# An antibody Fv against a bacterial carrier domain

The starting design was an antibody Fv directed at a bacterial carrier domain-containing protein.

Target sequence: MTEDQIYAAIVEIISQTLDDKGLDVPEITPATEVLGDELGIDSLDLATLVSELEKKIGFDPFAKGFIEFKTVGELTKLYVR

Starting design: VH: EVQLVESGGGLVQPGGSLRLSCAASGFSLDDDAMSWVRQAPGKGLEWVSVIVPSGLTSYADSVKGRFTISRHNSKNTLYLQMNSLRAEDTAVYYCARDHSRFEVWGQGTTVTVSS VL: DIVMTQSPSFLSASVGDRVTITCRASQGILTERAWYQQKPGKAPKLLIYADNKLASGVPSRFSGSGSGTEFTLTISSLQPEDFATYYCQQVTFRLSLTFGQGTKLEIK

Predicted complex (target, then binder):
Amino acid sequence: MTEDQIYAAIVEIISQTLDDKGLDVPEITPATEVLGDELGIDSLDLATLVSELEKKIGFDPFAKGFIEFKTVGELTKLYVR
Amino acid sequence: EVQLVESGGGLVQPGGSLRLSCAASGFSLDDDAMSWVRQAPGKGLEWVSVIVPSGLTSYADSVKGRFTISRHNSKNTLYLQMNSLRAEDTAVYYCARDHSRFEVWGQGTTVTVSS
Amino acid sequence: DIVMTQSPSFLSASVGDRVTITCRASQGILTERAWYQQKPGKAPKLLIYADNKLASGVPSRFSGSGSGTEFTLTISSLQPEDFATYYCQQVTFRLSLTFGQGTKLEIK
């Protein structure tokens, strides 16, 4: 998958998670912090997102341990091969 | 009132199978993440499995490949299918709802795996 | 794998004491830690979620704080009903909801 496709998948999963929780979906940009106050997703939601991305993309950038990220854009880049 | 009631525990021989049920009331199971958590006699809490609203599942390494979490949304019931049971699976099994963390627990159902 | 380690594993204290229990992850990306209280023969009870938020009906003598890989539960003035076992919990990036090994708090 391309970087743009990975980014779109991340945004889609976040948006669905917020919708499932009955929360408004704000504008999401590459600078948006994944666990920031803007989104209202929690650590279980983030772990779910990472698991869904692995299934969709077929690649797990965290296989050898944690790699730090803050933003949607940073998370996207971890999946780019 | 939000309530969870586990059932299906009992005595089973090593290598056997058992299915646990967790009946939910006061909320729809598919709106929240649901977990099974177990506690062996005299031991600490051990998370077993989770199912999230999307249907994605995850398992502790100790049960992966042997246990399956599932739900039946029209029955509002969570299940844990336990196969290839071992003595170390002996525990009280709780179901728990993760709305902000495990704020609602059942009373537990006891599984004893013994010859 | 991320391991949750509580310290101390066992604590003897008197009514009125200030008690601190620490939970440390070997590596943590997810900071929203929870604390549970459990008494013998009963299901666990949620005390603290999202690091520092009190669950409904939990007395204000309980507080949580922490950052990074370390999280702390504090009981400011121990009451007779607080003698129990305490567990911390976090979610790992592998969608695993790991508990610490527990801290048994007993009356001195």
């Amino acid at each position: 998958m391309t970087e743009d496709q990975i980014y779109a998948a991340i945004v889609e999963i976040i948006s669905q998670t917020l919708d499932d929780k009955g929360l408004d979906v704000p504008e999401i940009t590459p600078a948006t912090e994944v666990l920031g106050d803007e989104l209202g997703i929690d650590s279980l939601d983030l772990a779910t997102l990472v698991s869904e991305l692995e299934k969709k993309i077929g690649f797990d950038p965290f296989a050898k341990g944690f790699i730090e990220f803050k933003t949607v854009g940073e998370l996207t880049k971890l999946y780019v091969r | 009132e939000v309530q969870l009631v586990e059932s299906g525990g009992g005595l089973v021989q090593p290598g056997g199978s058992l299915r646990l049920s967790c009946a939910a009331s006061g909320f729809s199971l598919d709106d929240d993440a649901m977990s099974w958590v177990r506690q062996a006699p005299g031991k600490g809490l051990e998370w077993v499995s989770v199912i999230v609203p999307s249907g994605l599942t995850s398992y502790a390494d100790s049960v992966k490949g042997r246990f399956t979490i599932s739900r039946h949304n029209s029955k509002n019931t969570l299940y844990l299918q336990m196969n290839s049971l071992r003595a170390e699976d002996t525990a009280v099994y709780y179901c728990a709802r993760d709305h902000s963390r495990f704020e609602v627990w059942g009373q537990g159902t006891t599984v004893t795996v013994s010859s | 794998d991320i391991v949750m380690t509580q310290s101390p594993s066992f604590l003897s204290a008197s009514v009125g004491d200030r008690v601190t229990i620490t939970c440390r992850a070997s590596q943590g990306i997810l900071t929203e830690r929870a604390w549970y209280q459990q008494k013998p023969g009963k299901a666990p009870k949620l005390l603290i979620y999202a690091d520092n938020k009190l669950a409904s009906g939990v007395p204000s003598r309980f507080s949580g704080s922490g950052s990074g890989t370390e999280f702390t539960l504090t009981i400011s003035s121990l009451q007779p009903e607080d003698f129990a076992t305490y567990y911390c919990q976090q979610v790992t990036f592998r969608l695993s909801l790991t508990f610490g090994q527990g801290t048994k708090l007993e009356i001195k």

All structures and changes in binding described here came from computation, with nothing measured experimentally. Residues are numbered sequentially along each chain, without an antibody numbering scheme.

The Fv sat over the target helix beginning at Ser43. From CDR-L3, light Val91, Leu95 and Leu97 gathered around target Leu44, Phe93 lay against target Phe62, Gly65 and Phe66, and Arg94 formed a salt bridge with target Asp60. In CDR-L1, Leu30 contacted target Ser43 and Leu46, while Glu32 hydrogen-bonded to the Ser43 backbone, close to the like charge of target Asp42. Heavy Ser54 and Arg101 hydrogen-bonded to target Glu52 and Ser43 respectively, and heavy Leu56 and Asp98 rested on target Thr48 and Leu44.

## 1. Light Val91

On this prediction, light p.Val91Ile would make binding no different. Isoleucine met target Ser43 and Leu44 just as valine had, so the extra methyl group apparently found little to fill. The starting design remained the incumbent, the best design so far.

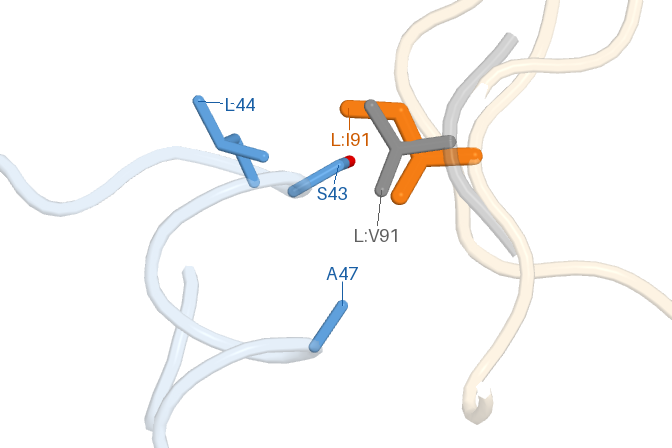
Light p.Val91Ile beside target Ser43, Leu44 and Ala47, with the old side chain gray, the new one orange and target residues blue. Dashes in these pictures mark polar contacts in a single prediction; the discussion ignores those that don't recur across predictions.

## 2. Heavy Leu56

With heavy p.Leu56His applied, predicted binding stayed about flat. This CDR-H2 position exchanged packing on target Thr48 for packing and a hydrogen bond at target Ser51. It looked like an even trade, and leucine was kept.

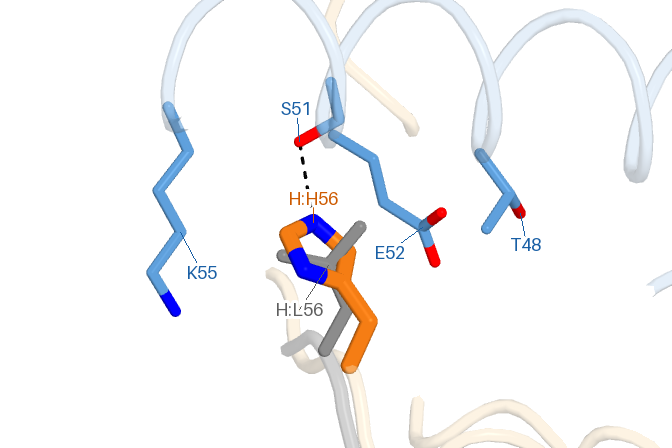
Heavy p.Leu56His with target Thr48, Ser51 and Glu52.

## 3. Heavy Val52 and light Leu95

Together, heavy p.Val52Ala and light p.Leu95Met decreased the predicted affinity. Valine had only grazed target Thr48, whereas leucine had nestled against target Leu44, Ala47 and Thr48. The variant could not be placed reliably, leaving no new contacts to interpret, and it was dropped.

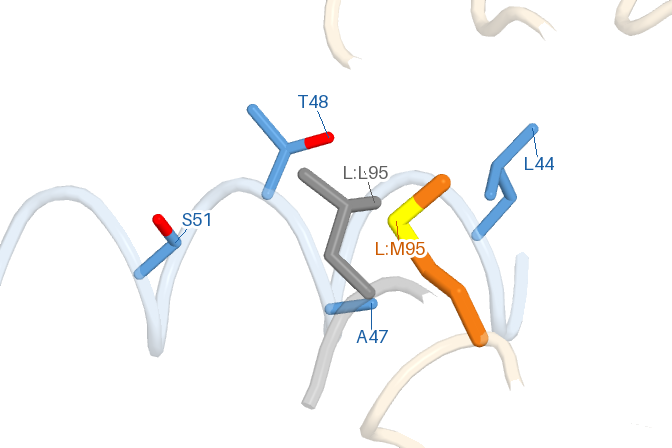
Light p.Leu95Met with target Leu44, Ala47 and Thr48.

## 4. Heavy CDR-H2 and light CDR-L3

What heavy p.Pro53Ala and p.Ser54Thr with light p.Arg94Tyr and p.Leu95Tyr did to modelled binding was weaken it. They replaced the residues bonded to target Glu52 and Asp60, as well as the leucine on the helix. Again the pose was uncertain, and no single substitution could be blamed. None was retained.

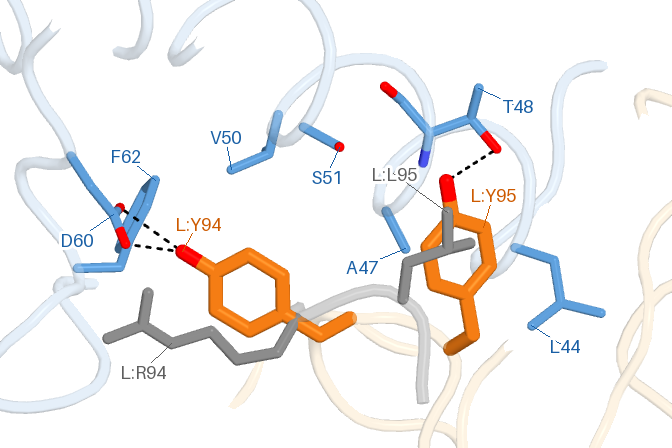
Light p.Leu95Tyr and p.Arg94Tyr with target Leu44, Ala47, Asp60 and Phe62.

## 5. Light Leu95

Light p.Leu95His alone would, by prediction, make binding weaker. No dependable pose emerged, but a polar ring plausibly suited the surface of target Leu44, Ala47 and Thr48 less well than a branched aliphatic side chain. Leucine stayed.

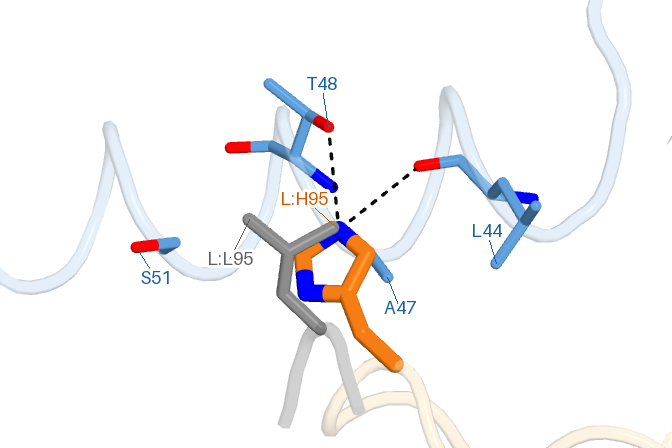
Light p.Leu95His with target Leu44, Ala47 and Thr48.

## 6. Heavy Ser54 and Arg101

When heavy p.Ser54Arg and p.Arg101Pro were applied, computed binding held roughly level. Arg54 reached salt bridges with target Asp20 and Glu52 and a hydrogen bond with target Thr17, while Pro101 gave up the CDR-H3 bond to target Ser43. Gain and loss may have cancelled, and the incumbent stood.

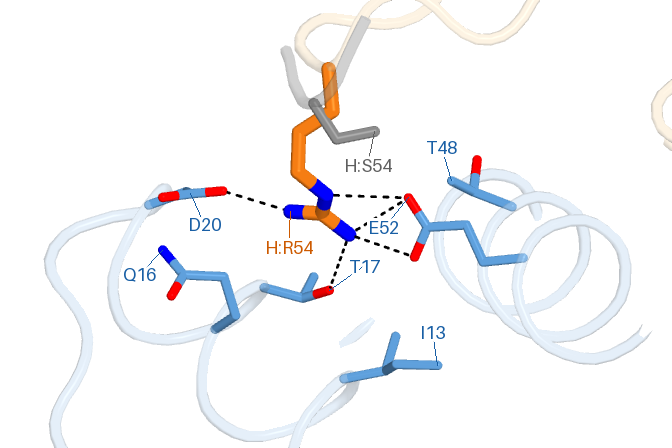
Heavy p.Ser54Arg with target Thr17, Asp20 and Glu52.

## 7. Light Arg94

The light p.Arg94Gly change did not appreciably alter the predicted affinity. The salt bridge to target Asp60 vanished, while neighboring light Phe93 picked up target Ala47 and Phe69. Either the bridge was worth little or that packing compensated. Glycine was not adopted.

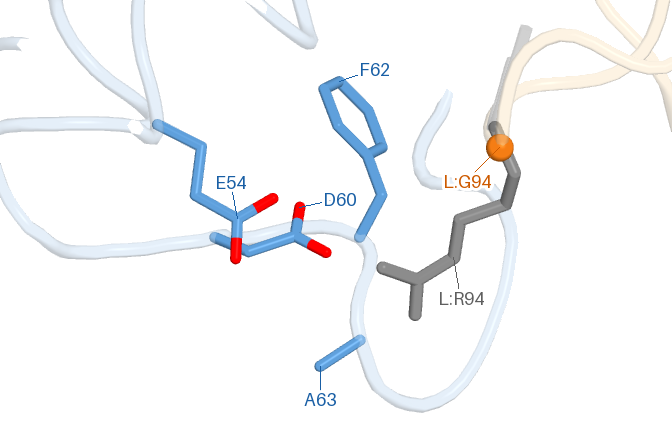
Light p.Arg94Gly with target Asp60 and Phe62.

## 8. Light Arg94

What light p.Arg94Gln did to predicted binding was strengthen it. Glutamine also abandoned target Asp60 and merely brushed target Phe62, but the pose shifted. Light Leu30 now lay against target Leu35 and Phe69, and light Lys53 formed a salt bridge with target Asp37. Since removing arginine had not sufficed with glycine, the benefit probably came from this reseating. The variant became the incumbent.

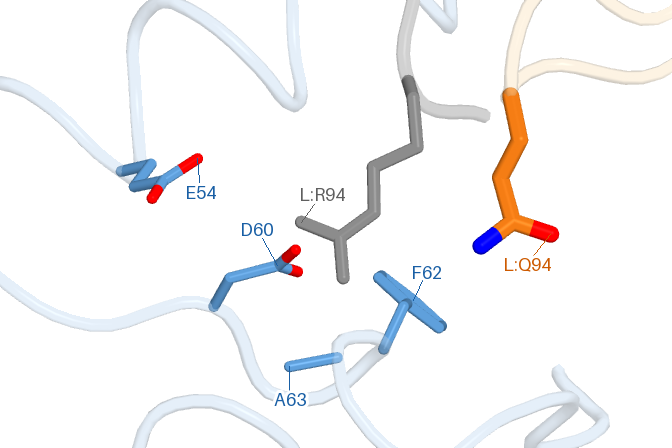
Light p.Arg94Gln with target Asp60 and Phe62.

## 9. Light CDR-L3

On this prediction, light p.Val91Ile, p.Phe93Ile, p.Leu95Tyr and p.Leu97Tyr would make binding weaker. Position 91 lost its backbone hydrogen bond to target Ser43, and Ile93 contacted target Phe66 in place of Phe69. Tyr95 still lay along the helix, and Tyr97 hardly reached target Leu44. Light Leu30 also left target Leu35 and Phe69. These losses seemingly outweighed new hydrogen bonds from heavy Ser100, and the set was discarded.

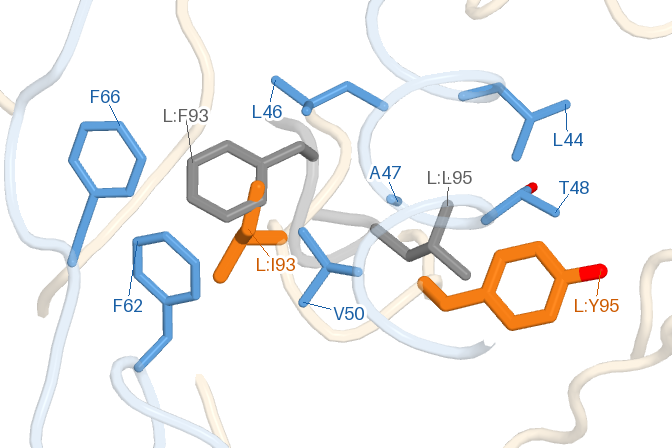
Light p.Phe93Ile and p.Leu95Tyr with target Leu44, Leu46, Ala47, Phe62 and Phe66.

## 10. Light Glu32

With light p.Glu32Asp applied, computed binding went up. Glutamate had pressed against target Asp42, putting like charges together. Aspartate, a methylene shorter, escaped that contact, kept the hydrogen bonds to the side chain and backbone of target Ser43, and added one through its own backbone. Reduced repulsion was a likely explanation, and the substitution was carried forward.

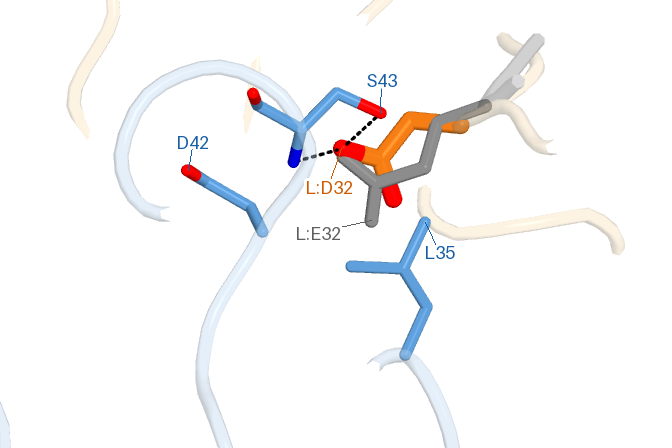
Light p.Glu32Asp with target Leu35, Asp42 and Ser43.

## 11. Heavy Arg101 and light Leu30, Phe93 and Leu97

Combining heavy p.Arg101Lys with light p.Leu30Asp, p.Phe93Trp and p.Leu97Arg sharply decreased the predicted affinity. Lysine failed to keep the salt bridge that arginine now made with target Asp42. Asp30 brought a charge to target Leu35, Phe66 and Phe69, where leucine had packed, and retained little contact. Trp93 gained target Ser43 but lost Phe66, and Arg97 remained marginal at target Leu44. The shares of the damage could not be separated, and the incumbent stood.

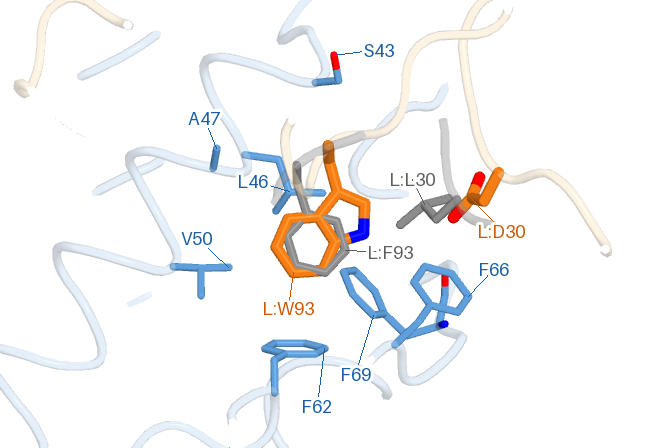
Light p.Phe93Trp and p.Leu30Asp with target Leu46, Phe62, Phe66 and Phe69.

## 12. Heavy Thr57 and light Leu30, Thr31 and Gln94

The effect of heavy p.Thr57Ile with light p.Leu30Gln, p.Thr31Ala and p.Gln94Met was to strengthen modelled binding. Gln30 let go of target Leu35 but stayed against Phe66 and Phe69, adding a hydrogen bond to the Phe69 backbone. Met94 settled onto target Gly65 and Phe66, a surface suited to a flexible nonpolar side chain, and heavy Ser54 gained a bond to target Thr48. Ile57 and Ala31, like their predecessors, made little or no contact. All four entered the incumbent, with individual credit unresolved.

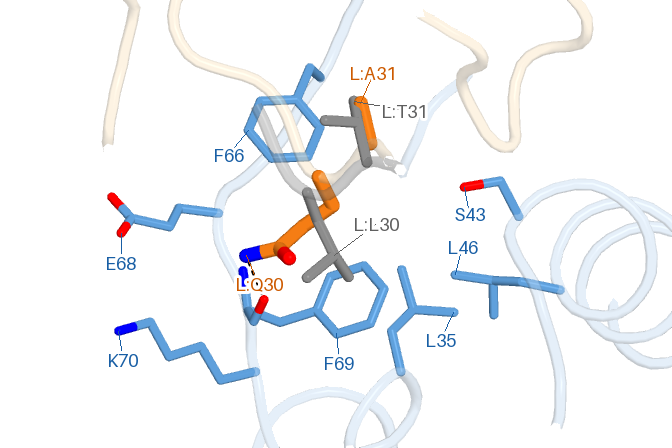
Light p.Leu30Gln and p.Thr31Ala with target Leu35, Ser43, Phe66 and Phe69.

## 13. Heavy Asp31 and light Ile29

Heavy p.Asp31Ser and light p.Ile29Arg would, as modelled, make binding weaker. Heavy position 31 had no stable target contact in either form, and Arg29 lay on target Phe66 as isoleucine had. Beyond the loss of the bond from heavy Ser54 to target Thr48, the contacts offered little explanation. The pair was set aside.

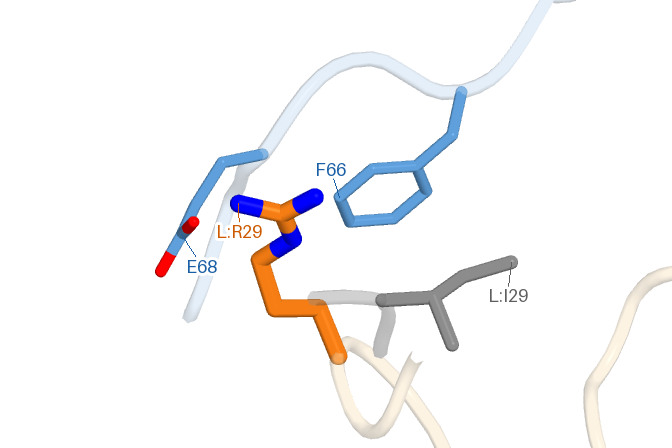
Light p.Ile29Arg with target Phe66 and Glu68.

## 14. Light Phe93

When light p.Phe93Tyr was applied, predicted binding went down. Phenylalanine had occupied a hydrophobic pocket of target Leu46, Val50, Phe62, Phe66 and Phe69. Tyrosine hydrogen-bonded to the backbone of target Ile67 but lost Val50, suggesting that accommodating the hydroxyl cost more than its bond returned. Phenylalanine was kept.

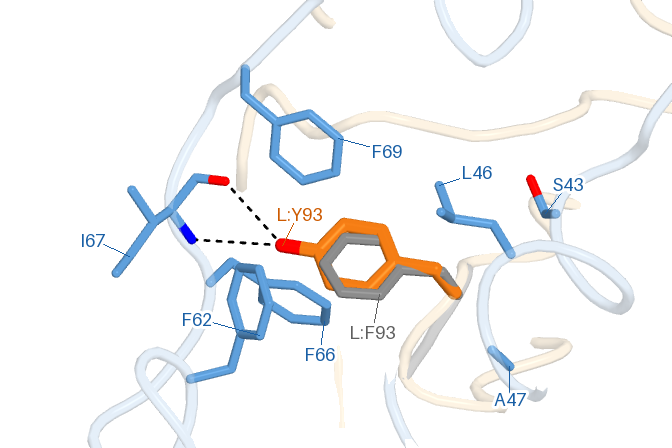
Light p.Phe93Tyr with target Leu46, Phe62, Phe66, Ile67 and Phe69.

## 15. Light Ile29 and Thr92

Within the light chain, p.Ile29Arg and p.Thr92Asp increased the predicted affinity. Arg29 again rested on target Phe66, and Asp92, like threonine, only skimmed target Ser43 and Leu44. Heavy Arg101 gained a hydrogen bond to Ser43 as the backbone of light Asp32 lost one. The contrast with variant 13 hinted that the partner substitution mattered, but neither was tested alone and the contacts did not settle it. Both were carried forward.

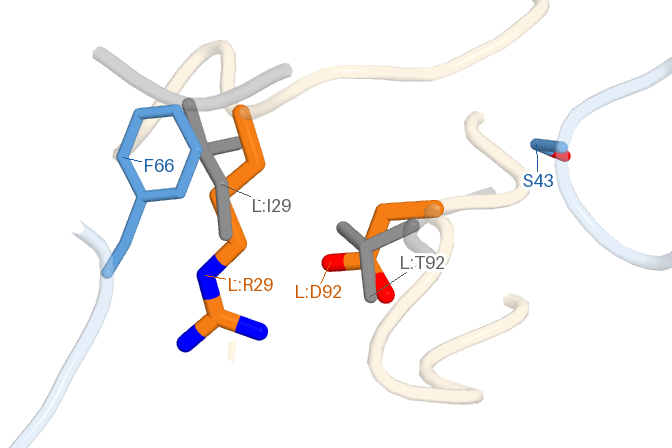
Light p.Ile29Arg and p.Thr92Asp with target Ser43 and Phe66.

## 16. Light Leu97

What light p.Leu97Ala did to computed binding was weaken it. A glancing contact with target Leu44 disappeared, as did the bond from heavy Arg101 to target Ser43. Leucine may have helped support the neighboring loops, and it was retained.

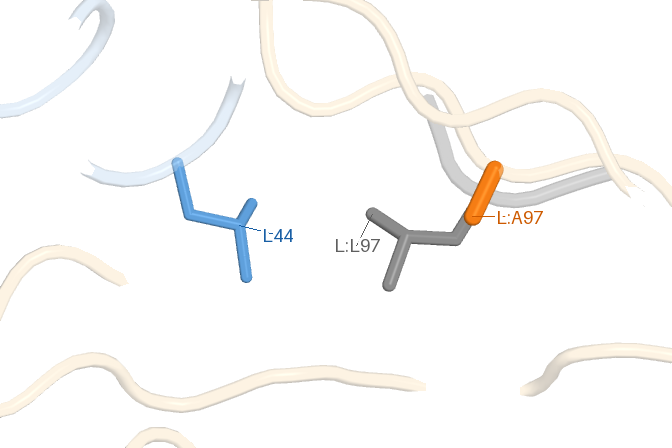
Light p.Leu97Ala with target Leu44.

## 17. Heavy Asp32

On this prediction, heavy p.Asp32Tyr would leave binding about the same. Neither side chain at this CDR-H1 position steadily engaged the target. Heavy Val52 and Ser54 lost their contacts with target Leu44 and Thr48 at no evident cost, and the incumbent was unchanged.

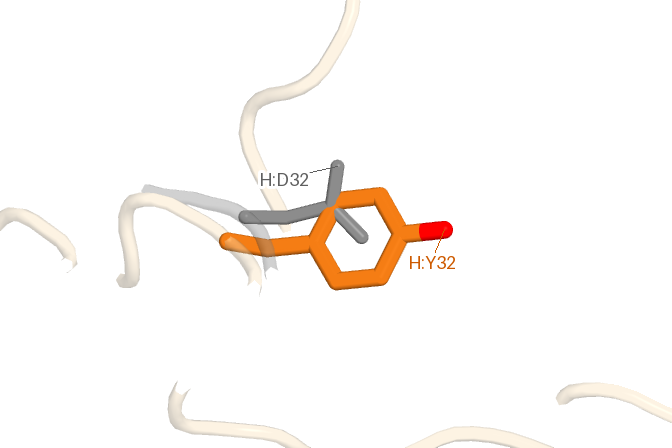
Heavy p.Asp32Tyr, with no target residue close enough to be drawn.

## The final design and what the target favors

Variant 15 was the best overall, with a confidently modelled interface and predicted binding far better than at the start. It carried heavy p.Thr57Ile and light p.Ile29Arg, p.Leu30Gln, p.Thr31Ala, p.Glu32Asp, p.Thr92Asp and p.Arg94Met.

Final design: VH: EVQLVESGGGLVQPGGSLRLSCAASGFSLDDDAMSWVRQAPGKGLEWVSVIVPSGLISYADSVKGRFTISRHNSKNTLYLQMNSLRAEDTAVYYCARDHSRFEVWGQGTTVTVSS VL: DIVMTQSPSFLSASVGDRVTITCRASQGRQADRAWYQQKPGKAPKLLIYADNKLASGVPSRFSGSGSGTEFTLTISSLQPEDFATYYCQQVDFMLSLTFGQGTKLEIK

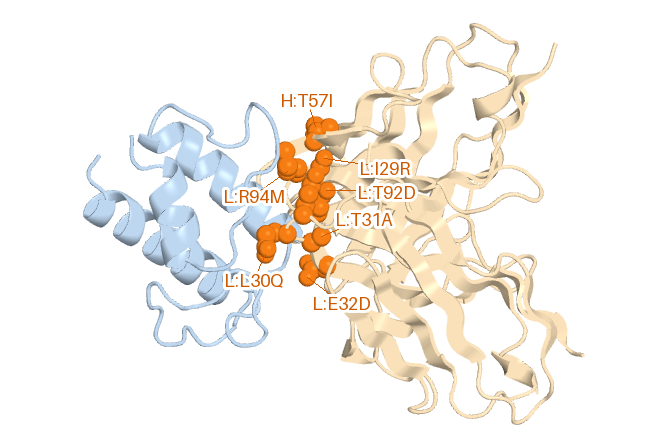
The final complex, with the target pale blue, the binder pale orange and side chains that differ from the start as orange spheres.

The predictions favored a nonpolar core: phenylalanine at light 93 in the pocket of target Leu46, Val50, Phe62, Phe66 and Phe69, with light Val91 on target Leu44, Leu95 on target Ala47 and Leu97 close by. Around target Asp42 and Ser43, they favored a short hydrogen-bonding aspartate at light 32, and the best design kept heavy Arg101 to pair with the acid. Uncharged side chains at light 30 and 94 suited the rim at target Phe66 and Phe69, while the salt bridge to target Asp60 was dispensable.

The predictions argued against a hydroxyl on the ring at light 93, histidine at light 95, alanine at light 97 and a long acidic side chain crowding target Asp42. Other replacements at light 93 and 95, and aspartate at light 30, fared poorly too, but were tested only in combination.